# Interface mutations in a nanobody designed against a DUF2190 family protein

The starting design was a 118-residue nanobody, modelled with all three complementarity-determining regions (CDRs) resting against a surface formed mainly by strands of its target, a DUF2190 family protein from Rhodospirillales.

Target sequence: MALTNDRDTVERRAPTIRDFGLAGGAVIHAGALAVLKDGWVRPGFTGTGLVAAGRAESRVDNSGGADGDRRVKVKAGTFRFDSATAPAADAITAADIGKVAYIVDDHTVARTDGAGTRSPAGLIWDVDASGVWVRIG

Starting nanobody: EVQLVESGGGLVQPGGSLRLSCTASGMTSDDYAMGWYRQAPGNQRELAATIIEGRPPNYADSVKGRFTISRDKNTVYLQMNSLKPEDTAVYYCHLFMLEPGRGWQQYWGQGTQVTVSS

Folding the sequences together gives this model.
């Protein structure tokens, strides 16, 4: 039988913002590129096997804690990060739109996988004077 | 499982044309980019063209104006016109897909040989 009145169809928040346990000892800043490693979120770094989760939505300090003692909200979306500038092969330009951006650190992405040392951050969506827009999460 | 099936390569004279196609199966998301990379002997694999929904296609400078990438659902095409010996390479289909729980994942086809020779 079709609906005869409006319905409060509840939405889950999983599509855009997720809540993750922060790795023990980690401090993550609002705006950081957040990655998952071994089930815990960390600020982005050069390493293999990382899954880019999105942008950290707040500063969270777990420097004195164990894995998961603090939690951080991470938003999936298209966000502006800095391009690597050296070596020149790692610099991202508008010619790289549609390519894979690779994680360098918690605010920097590169054009190459760094001879197999980096993990994908996401899809290069746009490049402009302000930076590299990366679709993450 | 994600699979990419390429076709359309071959031998052609300079100035000729070829059309490559690649069909993806096993898709777990509607959120992806597709493209073509190529690798000549002794060189690293390089982008030829890429296409994502909502953005203009992007081309390497060396092929701009001669190659056209297009997409129909999960099939991507590369129309290659005015072919030159320098275009001789293995052409690989590339899929970069955002997968639930796994983030962005890369997938590659087996490659199809394109040879441009008199």
């Amino acid at each position: 039988m079709a609906l005869t009145n409006d319905r409060d169809t509840v939405e889950r928040r999983a599509p855009t913002i997720r809540d993750f346990g922060l790795a023990g000892g980690a401090v993550i800043h609002a705006g950081a590129l957040a990655v998952l490693k071994d089930g815990w979120v960390r600020p982005g770094f050069t390493g293999t096997g990382l899954v880019a989760a999105g942008r950290a939505e707040s500063r969270v300090d777990n420097s004195g804690g164990a894995d998961g003692d603090r939690r951080v909200k991470v938003k999936a979306g298209t966000f502006r990060f800095d391009s690597a500038t050296a070596p020149a092969a790692d610099a991202i330009t508008a010619a790289d739109i549609g390519k894979v951006a690779y994680i360098v650190d918690d605010h920097t992405v590169a054009r190459t996988d760094g001879a197999g040392t980096r993990s994908p951050a996401g899809l290069i969506w746009d490049v402009d004077a302000s930076g590299v827009w990366v679709r993450i999460g | 499982e994600v699979q990419l099936v390429e076709s359309g390569g071959g031998l052609v004279q300079p100035g000729g044309s070829l059309r490559l196609s690649c069909t993806a199966s096993g898709m777990t998301s509607d959120d992806y980019a597709m493209g073509w990379y190529r690798q000549a002997p002794g060189n690293q694999r390089e982008l030829a063209a890429t296409i994502i929904e909502g953005r203009p296609p992007n081309y390497a400078d060396s092929v701009k104006g001669r190659f056209t990438i297009s997409r129909d659902k999960n099939t991507v095409y590369l129309q290659m016109n005015s072919l030159k010996p320098e275009d001789t390479a293995v052409y690989y289909c590339h899929l970069f897909m955002l997968e639930p729980g796994r983030g962005w994942q890369q997938y590659w086809g087996q490659g199809t040989q394109v040879t441009v020779s008199s």

All structures and binding effects were computed rather than measured, and may be mistaken. Residues are numbered sequentially along each chain, without an antibody numbering scheme.

At the centre of the interface, binder Phe96 in CDR3 lay against target Val100, Pro120, Gly122 and Leu123. Binder Ala33, Ile52 and Trp104 also gathered around target Leu123. Polar contacts surrounded this patch, including salt bridges from binder Asp31 and Arg55 to target Arg135 and Asp126, respectively. Each trial mutated the best nanobody so far, termed the baseline, and was compared with it.

1. The mutation p.Phe96Tyr greatly reduced predicted binding. Binder Phe96 had occupied the largely nonpolar patch around target Val100 and Leu123, whereas the variant could not be placed with confidence. Tyrosine adds only a hydroxyl, so the site may have lacked room or a hydrogen-bond partner at the tip of the ring.

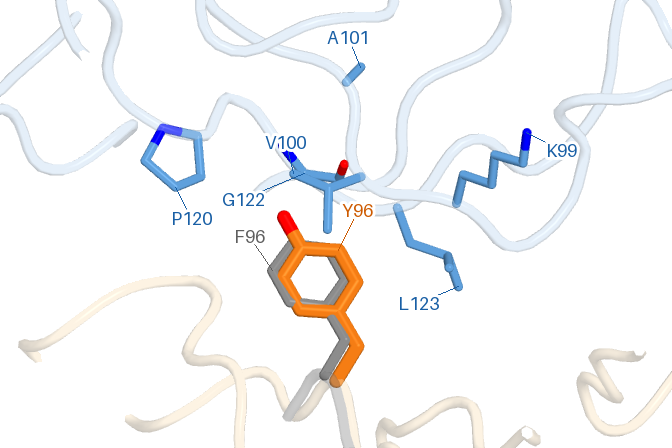
The site of p.Phe96Tyr, with the old side chain in gray, the new one in orange, and target residues including Val100, Pro120 and Leu123 in blue. Dashes in these pictures mark polar contacts in a single prediction; some don't hold up in repeat predictions, and the text doesn't count them.

2. For p.Thr50Arg + p.Glu53Phe + p.Trp104Met, the predicted effect was strongly negative. Binder Thr50 had rested on target Gly98, and binder Glu53 had grazed target Trp125. Binder Trp104 had covered target Gly122, Leu123 and Arg135 while hydrogen-bonding to the Arg135 backbone. No reliable complex emerged. Crowding by arginine or loss of the indole ring could have contributed, but the trial did not separate them.

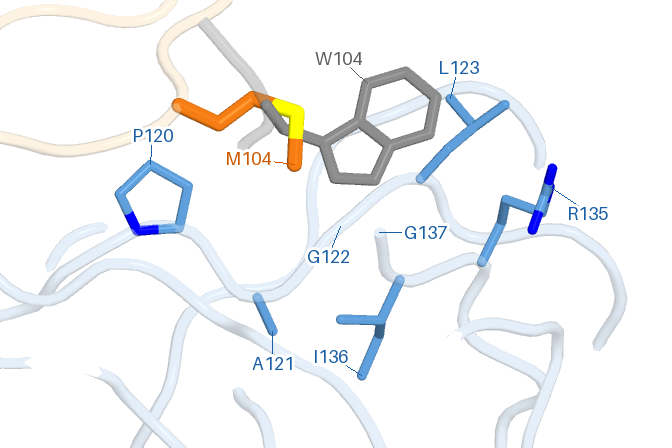
The mutation p.Trp104Met beside target Gly122, Leu123 and Arg135.

3. Predicted binding was far weaker with p.Thr50Gly + p.Leu98Phe + p.Trp104Phe. Besides altering binder Thr50 and Trp104 again, this set replaced binder Leu98, which had lain against target Gly137. The variant's position was uncertain. Glycine offers no side chain for packing and phenylalanine lacks tryptophan's ring NH, although neither change could be blamed individually.

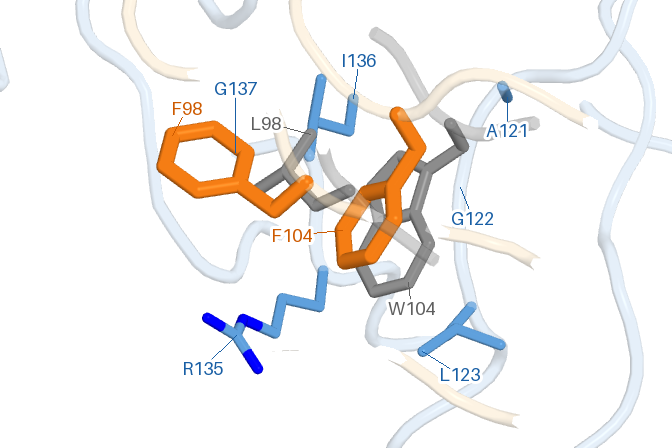
The mutations p.Trp104Phe + p.Leu98Phe with target Leu123, Arg135 and Gly137.

4. The combination p.Asp31Glu + p.Ala33Arg + p.Phe96Ile was predicted to be very harmful. Binder Asp31 had paired with target Arg135, while binder Ala33 and Phe96 had shared target Leu123. The new contacts could not be established. Placing a long, charged arginine beside that leucine was a plausible cause, though the other mutations may also have mattered.

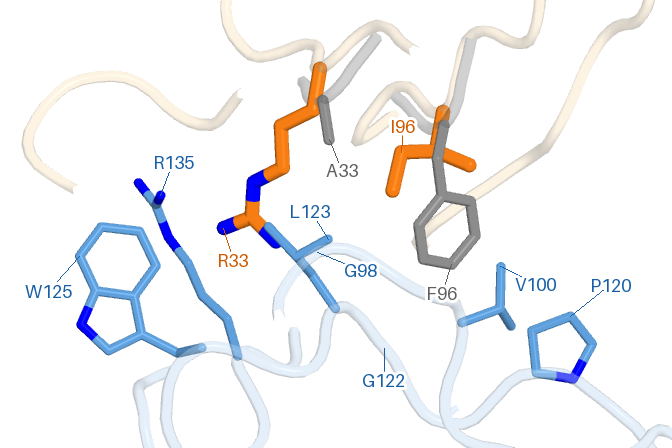
The mutations p.Phe96Ile + p.Ala33Arg, laid onto the baseline pose, near target Gly98, Val100 and Leu123.

5. With p.Phe96Asp, predicted binding fell sharply. The ring that had covered target Val100 and Leu123 was removed, and no dependable arrangement was found. A carboxylate is costly to strip of water, and this nonpolar patch probably offered little compensation. The starting design remained the baseline.

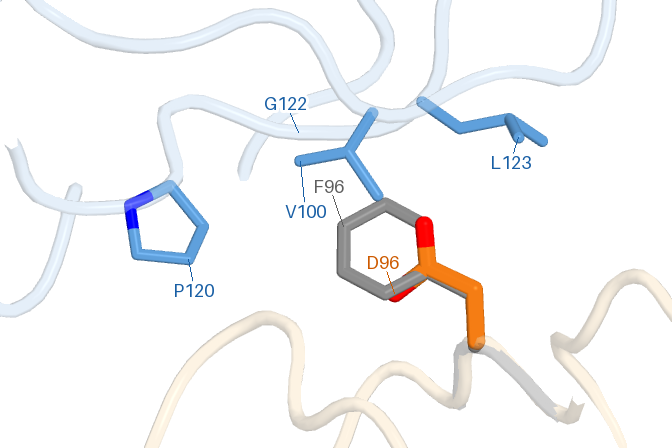
The mutation p.Phe96Asp, superimposed on the baseline pose, with target Val100, Pro120, Gly122 and Leu123.

6. The mutation p.Ala33Val improved predicted binding. Like alanine before it, binder Val33 in CDR1 touched target Leu123. Its additional methyl groups probably filled the space beside the leucine more completely, extending a hydrophobic contact without introducing charge. This variant became the baseline.

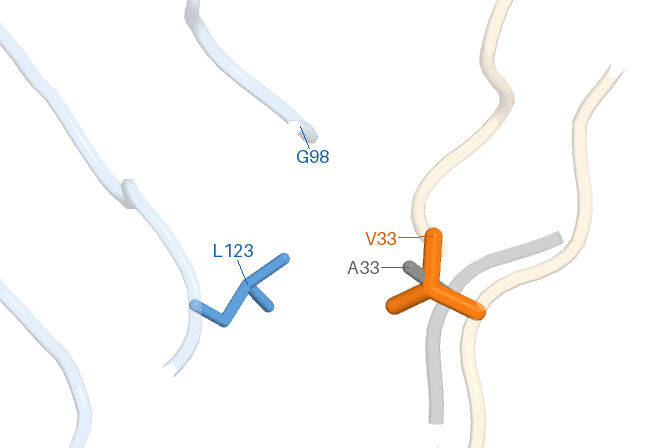
The mutation p.Ala33Val next to target Gly98 and Leu123.

7. The predicted effect of p.Arg55Phe was strongly negative. Binder Arg55 in CDR2 had lain along target Trp125 and hydrogen-bonded to its backbone; phenylalanine kept only the packing. Elsewhere, binder Thr50 and Gln106 lost their packing against target Gly98 and Val100, respectively. These wider losses suggested that the rigid ring shifted how the nanobody sat.

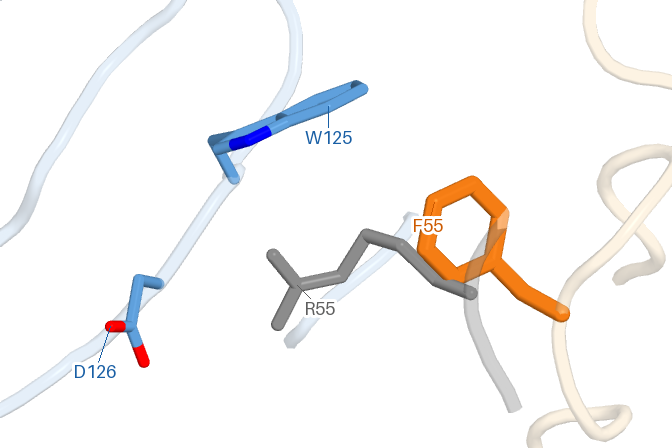
The mutation p.Arg55Phe alongside target Trp125 and Asp126.

8. Combining p.Ile52Tyr + p.Arg55Tyr + p.Phe96Asp made predicted binding much weaker. Binder Ile52 had contacted target Gly98, Leu123 and Trp125, sharing the last with binder Arg55. The variant had no trustworthy placement. Aspartate at binder position 96 had already been unfavorable alone, so the result revealed little about either tyrosine.

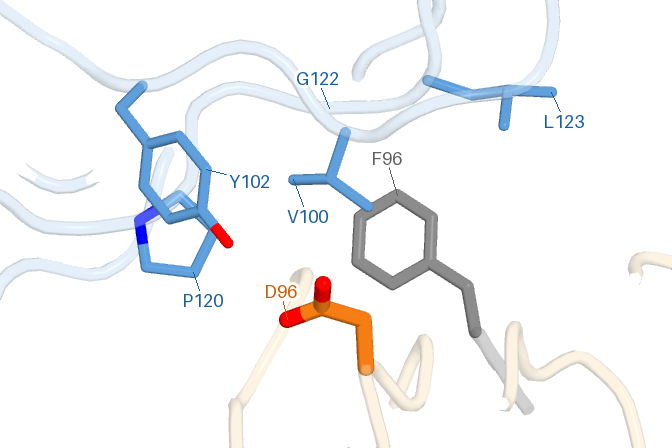
The mutation p.Phe96Asp among target Val100, Tyr102, Pro120 and Leu123.

9. Predicted binding was greatly reduced by p.Val33Met + p.Leu98Tyr + p.Gly103Tyr. Binder Val33 and Leu98 had met target Leu123 and Gly137, respectively, while binder Gly103 only brushed target Val51. Every replacement was larger, making crowding a reasonable inference, but the modelled complex was too uncertain to locate any clash.

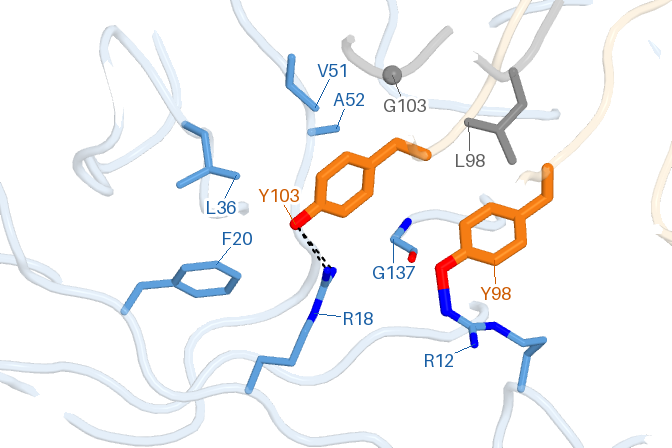
The mutations p.Gly103Tyr + p.Leu98Tyr with target Arg18, Phe20, Val51 and Gly137.

10. The set p.Asp31Phe + p.Arg102Phe + p.Gln106Glu had a large negative predicted effect. Binder Gln106 had touched target Val100 and hydrogen-bonded to target Tyr102, whereas binder Arg102 scarcely reached target Val51. No convincing pose resulted. Possible costs included removing the acidic partner of target Arg135 and introducing a charge beside target Val100.

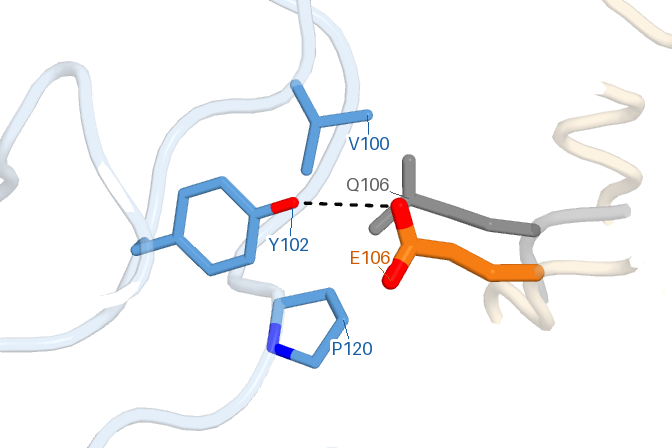
The mutation p.Gln106Glu near target Val100, Tyr102 and Pro120.

11. Together, p.Val33Thr + p.Asn58Ile + p.Phe96Tyr were predicted to be highly harmful. Binder Asn58 had hydrogen-bonded to the backbone of target Ala95 and Ile97, which an isoleucine side chain cannot do, and threonine added polarity at a position facing target Leu123. The new interface was unresolved. Given trial 1, the tyrosine alone might have accounted for the decline.

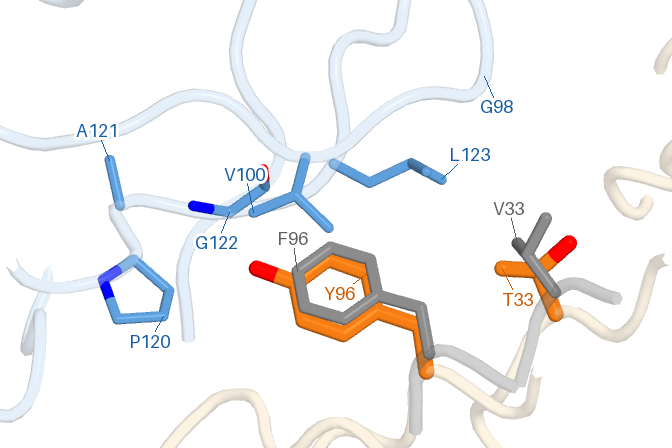
The mutations p.Phe96Tyr + p.Val33Thr beside target Gly98, Val100 and Leu123.

12. With p.Gly103Ala, predicted binding was essentially unchanged. Either residue at this CDR3 position made only marginal contact with target Val51. Neighboring binder Arg102 gained a hydrogen bond to the backbone of target Pro15 and came against target Arg18, where repulsion between like charges may have offset the gain. The mutation was not carried forward.

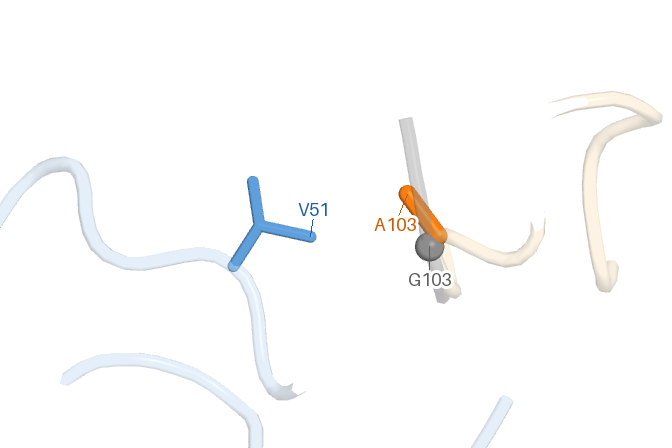
The mutation p.Gly103Ala and target Val51.

13. Predicted binding became stronger with p.Phe96Leu. Leucine retained contact with target Val100 and Leu123 but gave up target Pro120 and Gly122. Meanwhile, binder Arg55 settled against target Asp126 and regained a salt bridge that the baseline had lacked. The smaller hydrophobic side chain may have let the surrounding loops seat more favorably. The new baseline carried Val33 and Leu96.

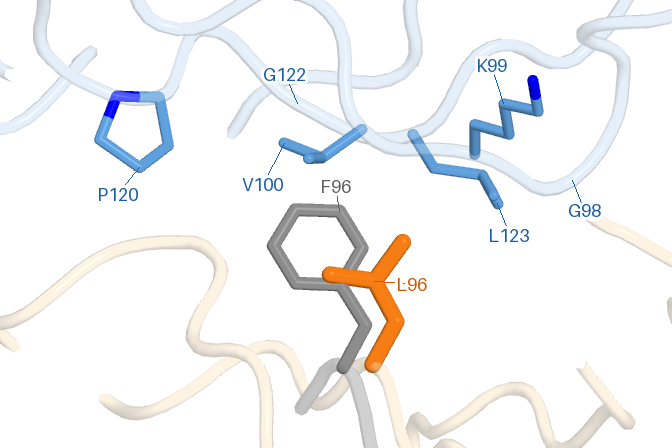
The mutation p.Phe96Leu among target Val100, Pro120, Gly122 and Leu123.

14. The mutation p.Asn58Tyr weakened predicted binding substantially. Binder Asn58 had hydrogen-bonded to the backbone of target Ala95 and Ile97, whereas tyrosine merely skimmed target Ala94 and Ile97. This stretch of main chain appeared to suit a compact amide, whose reach and geometry the long aromatic side chain could not reproduce.

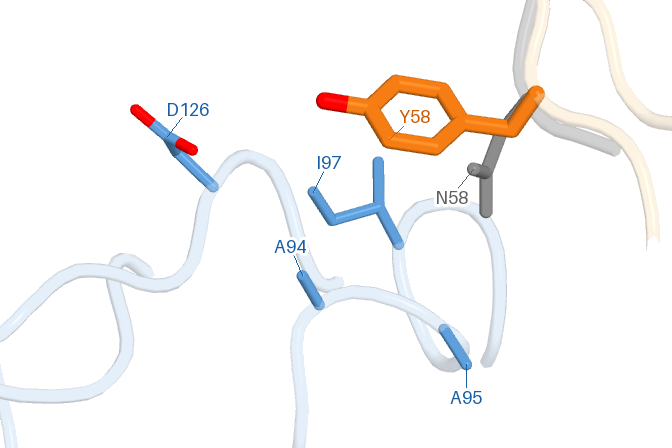
The mutation p.Asn58Tyr next to target Ala94, Ala95 and Ile97.

15. For p.Arg55Leu + p.Leu96Ser + p.Arg102Ile, the predicted effect was positive. Binder Ser96 exchanged leucine's nonpolar contacts for a hydrogen bond to the backbone of target Gly98. Binder Leu55 stayed against target Trp125 without arginine's hydrogen bond or salt bridge, and binder Ile102 remained at the fringe of target Val51. Elsewhere, framework Tyr37 of the binder met target Lys99, binder Leu47 moved from that lysine to target Ala95, and binder Thr50 bonded to the backbone of target Ile97. Binder Ile52 lost its contact with target Gly98, and binder Asn58 its bond to target Ala95. A reseating of the nanobody may have outweighed the losses, although no single mutation could be credited. All three entered the baseline.

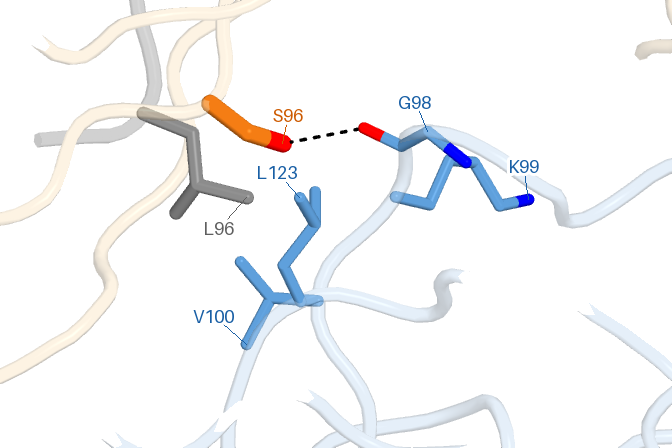
The mutation p.Leu96Ser with target Gly98, Lys99, Val100 and Leu123.

16. The mutation p.Ser96Asp was predicted to be severely harmful. Binder Ser96 had bonded to the backbone of target Gly98, but the variant could not be positioned reliably. Unlike serine, charged aspartate cannot donate a side-chain hydrogen bond. As in trial 5, burying its carboxylate was probably costly.

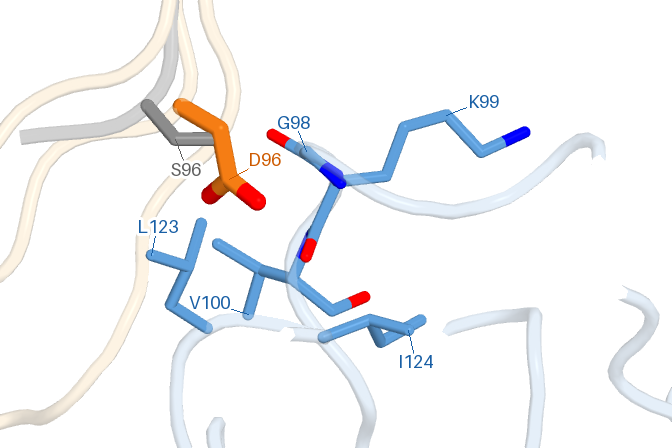
The mutation p.Ser96Asp, overlaid on the baseline pose, near target Gly98, Val100 and Leu123.

17. With p.Val33Ile + p.Ser96Trp + p.Ile102Met, predicted binding dropped steeply. Binder Val33 and Ser96 had fitted against target Leu123 and Gly98, respectively, with binder Ile102 at the periphery. No credible pose was obtained. Tryptophan may have overfilled the central site, consistent with the earlier preference for leucine over phenylalanine, but it was not tested alone.

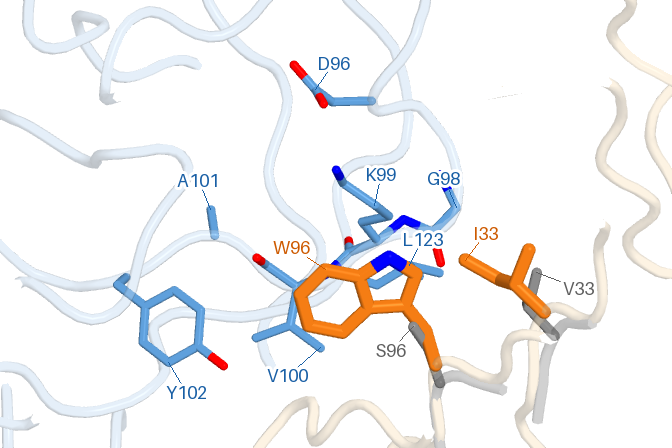
The mutations p.Ser96Trp + p.Val33Ile, placed on the baseline pose, beside target Gly98, Val100 and Leu123.

18. The predicted effect of p.Asn58Ser + p.Gly101Asp + p.Trp104Leu was strongly negative. In this baseline, binder Asn58 bonded to the backbone of target Ala94, binder Gly101 lightly touched target Val51, and binder Trp104 still covered target Gly122, Leu123 and Arg135. The variant's contacts were indeterminate. Shrinking the side chains at binder positions 58 and 104 offered a plausible explanation, though the added charge could not be excluded.

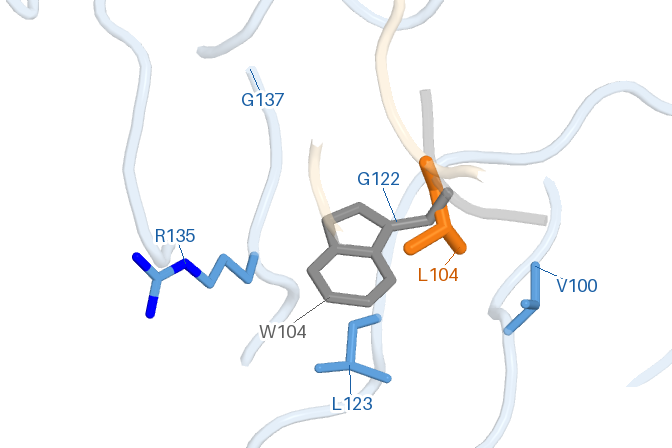
The mutation p.Trp104Leu alongside target Gly122, Leu123 and Arg135.

The best design overall came from trial 15. It differed from the start by p.Ala33Val + p.Arg55Leu + p.Phe96Ser + p.Arg102Ile, and its predicted binding was far stronger, with a confidently modelled interface.

Final nanobody: EVQLVESGGGLVQPGGSLRLSCTASGMTSDDYVMGWYRQAPGNQRELAATIIEGLPPNYADSVKGRFTISRDKNTVYLQMNSLKPEDTAVYYCHLSMLEPGIGWQQYWGQGTQVTVSS

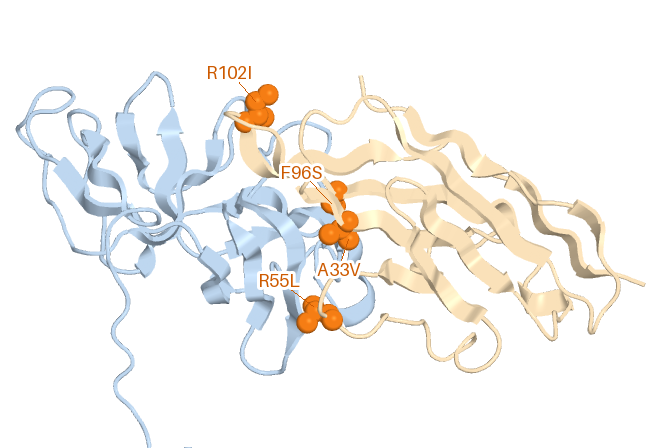
The whole final complex, with the target in pale blue, the binder in pale orange and the side chains that differ from the start as orange spheres.

Taken together, the predictions favored compact hydrophobic coverage of target Leu123 and Trp125, supplied by binder Val33, Ile52 and Leu55. They also favored neutral polar groups along the target backbone from Ala94 to Gly98, supplied by binder Asn58, Thr50 and Ser96. At binder position 96, leucine was preferred to phenylalanine in isolation, while serine was favored as part of a combination.

Every baseline retained binder Trp104 against target Leu123 and Arg135, acidic binder Asp31 opposite that arginine, binder Leu98 on target Gly137, and the amide of binder Gln106 beside target Tyr102. These positions were mutated only in combinations, so their individual importance remained an inference.

The predictions most clearly disfavored aspartate or tyrosine at binder position 96, phenylalanine at 55 and tyrosine at 58. They favored a binder that kept its tryptophan and otherwise met the central patch with modestly sized, uncharged side chains, hydrophobic against the target's nonpolar groups and hydrogen-bonding against its backbone.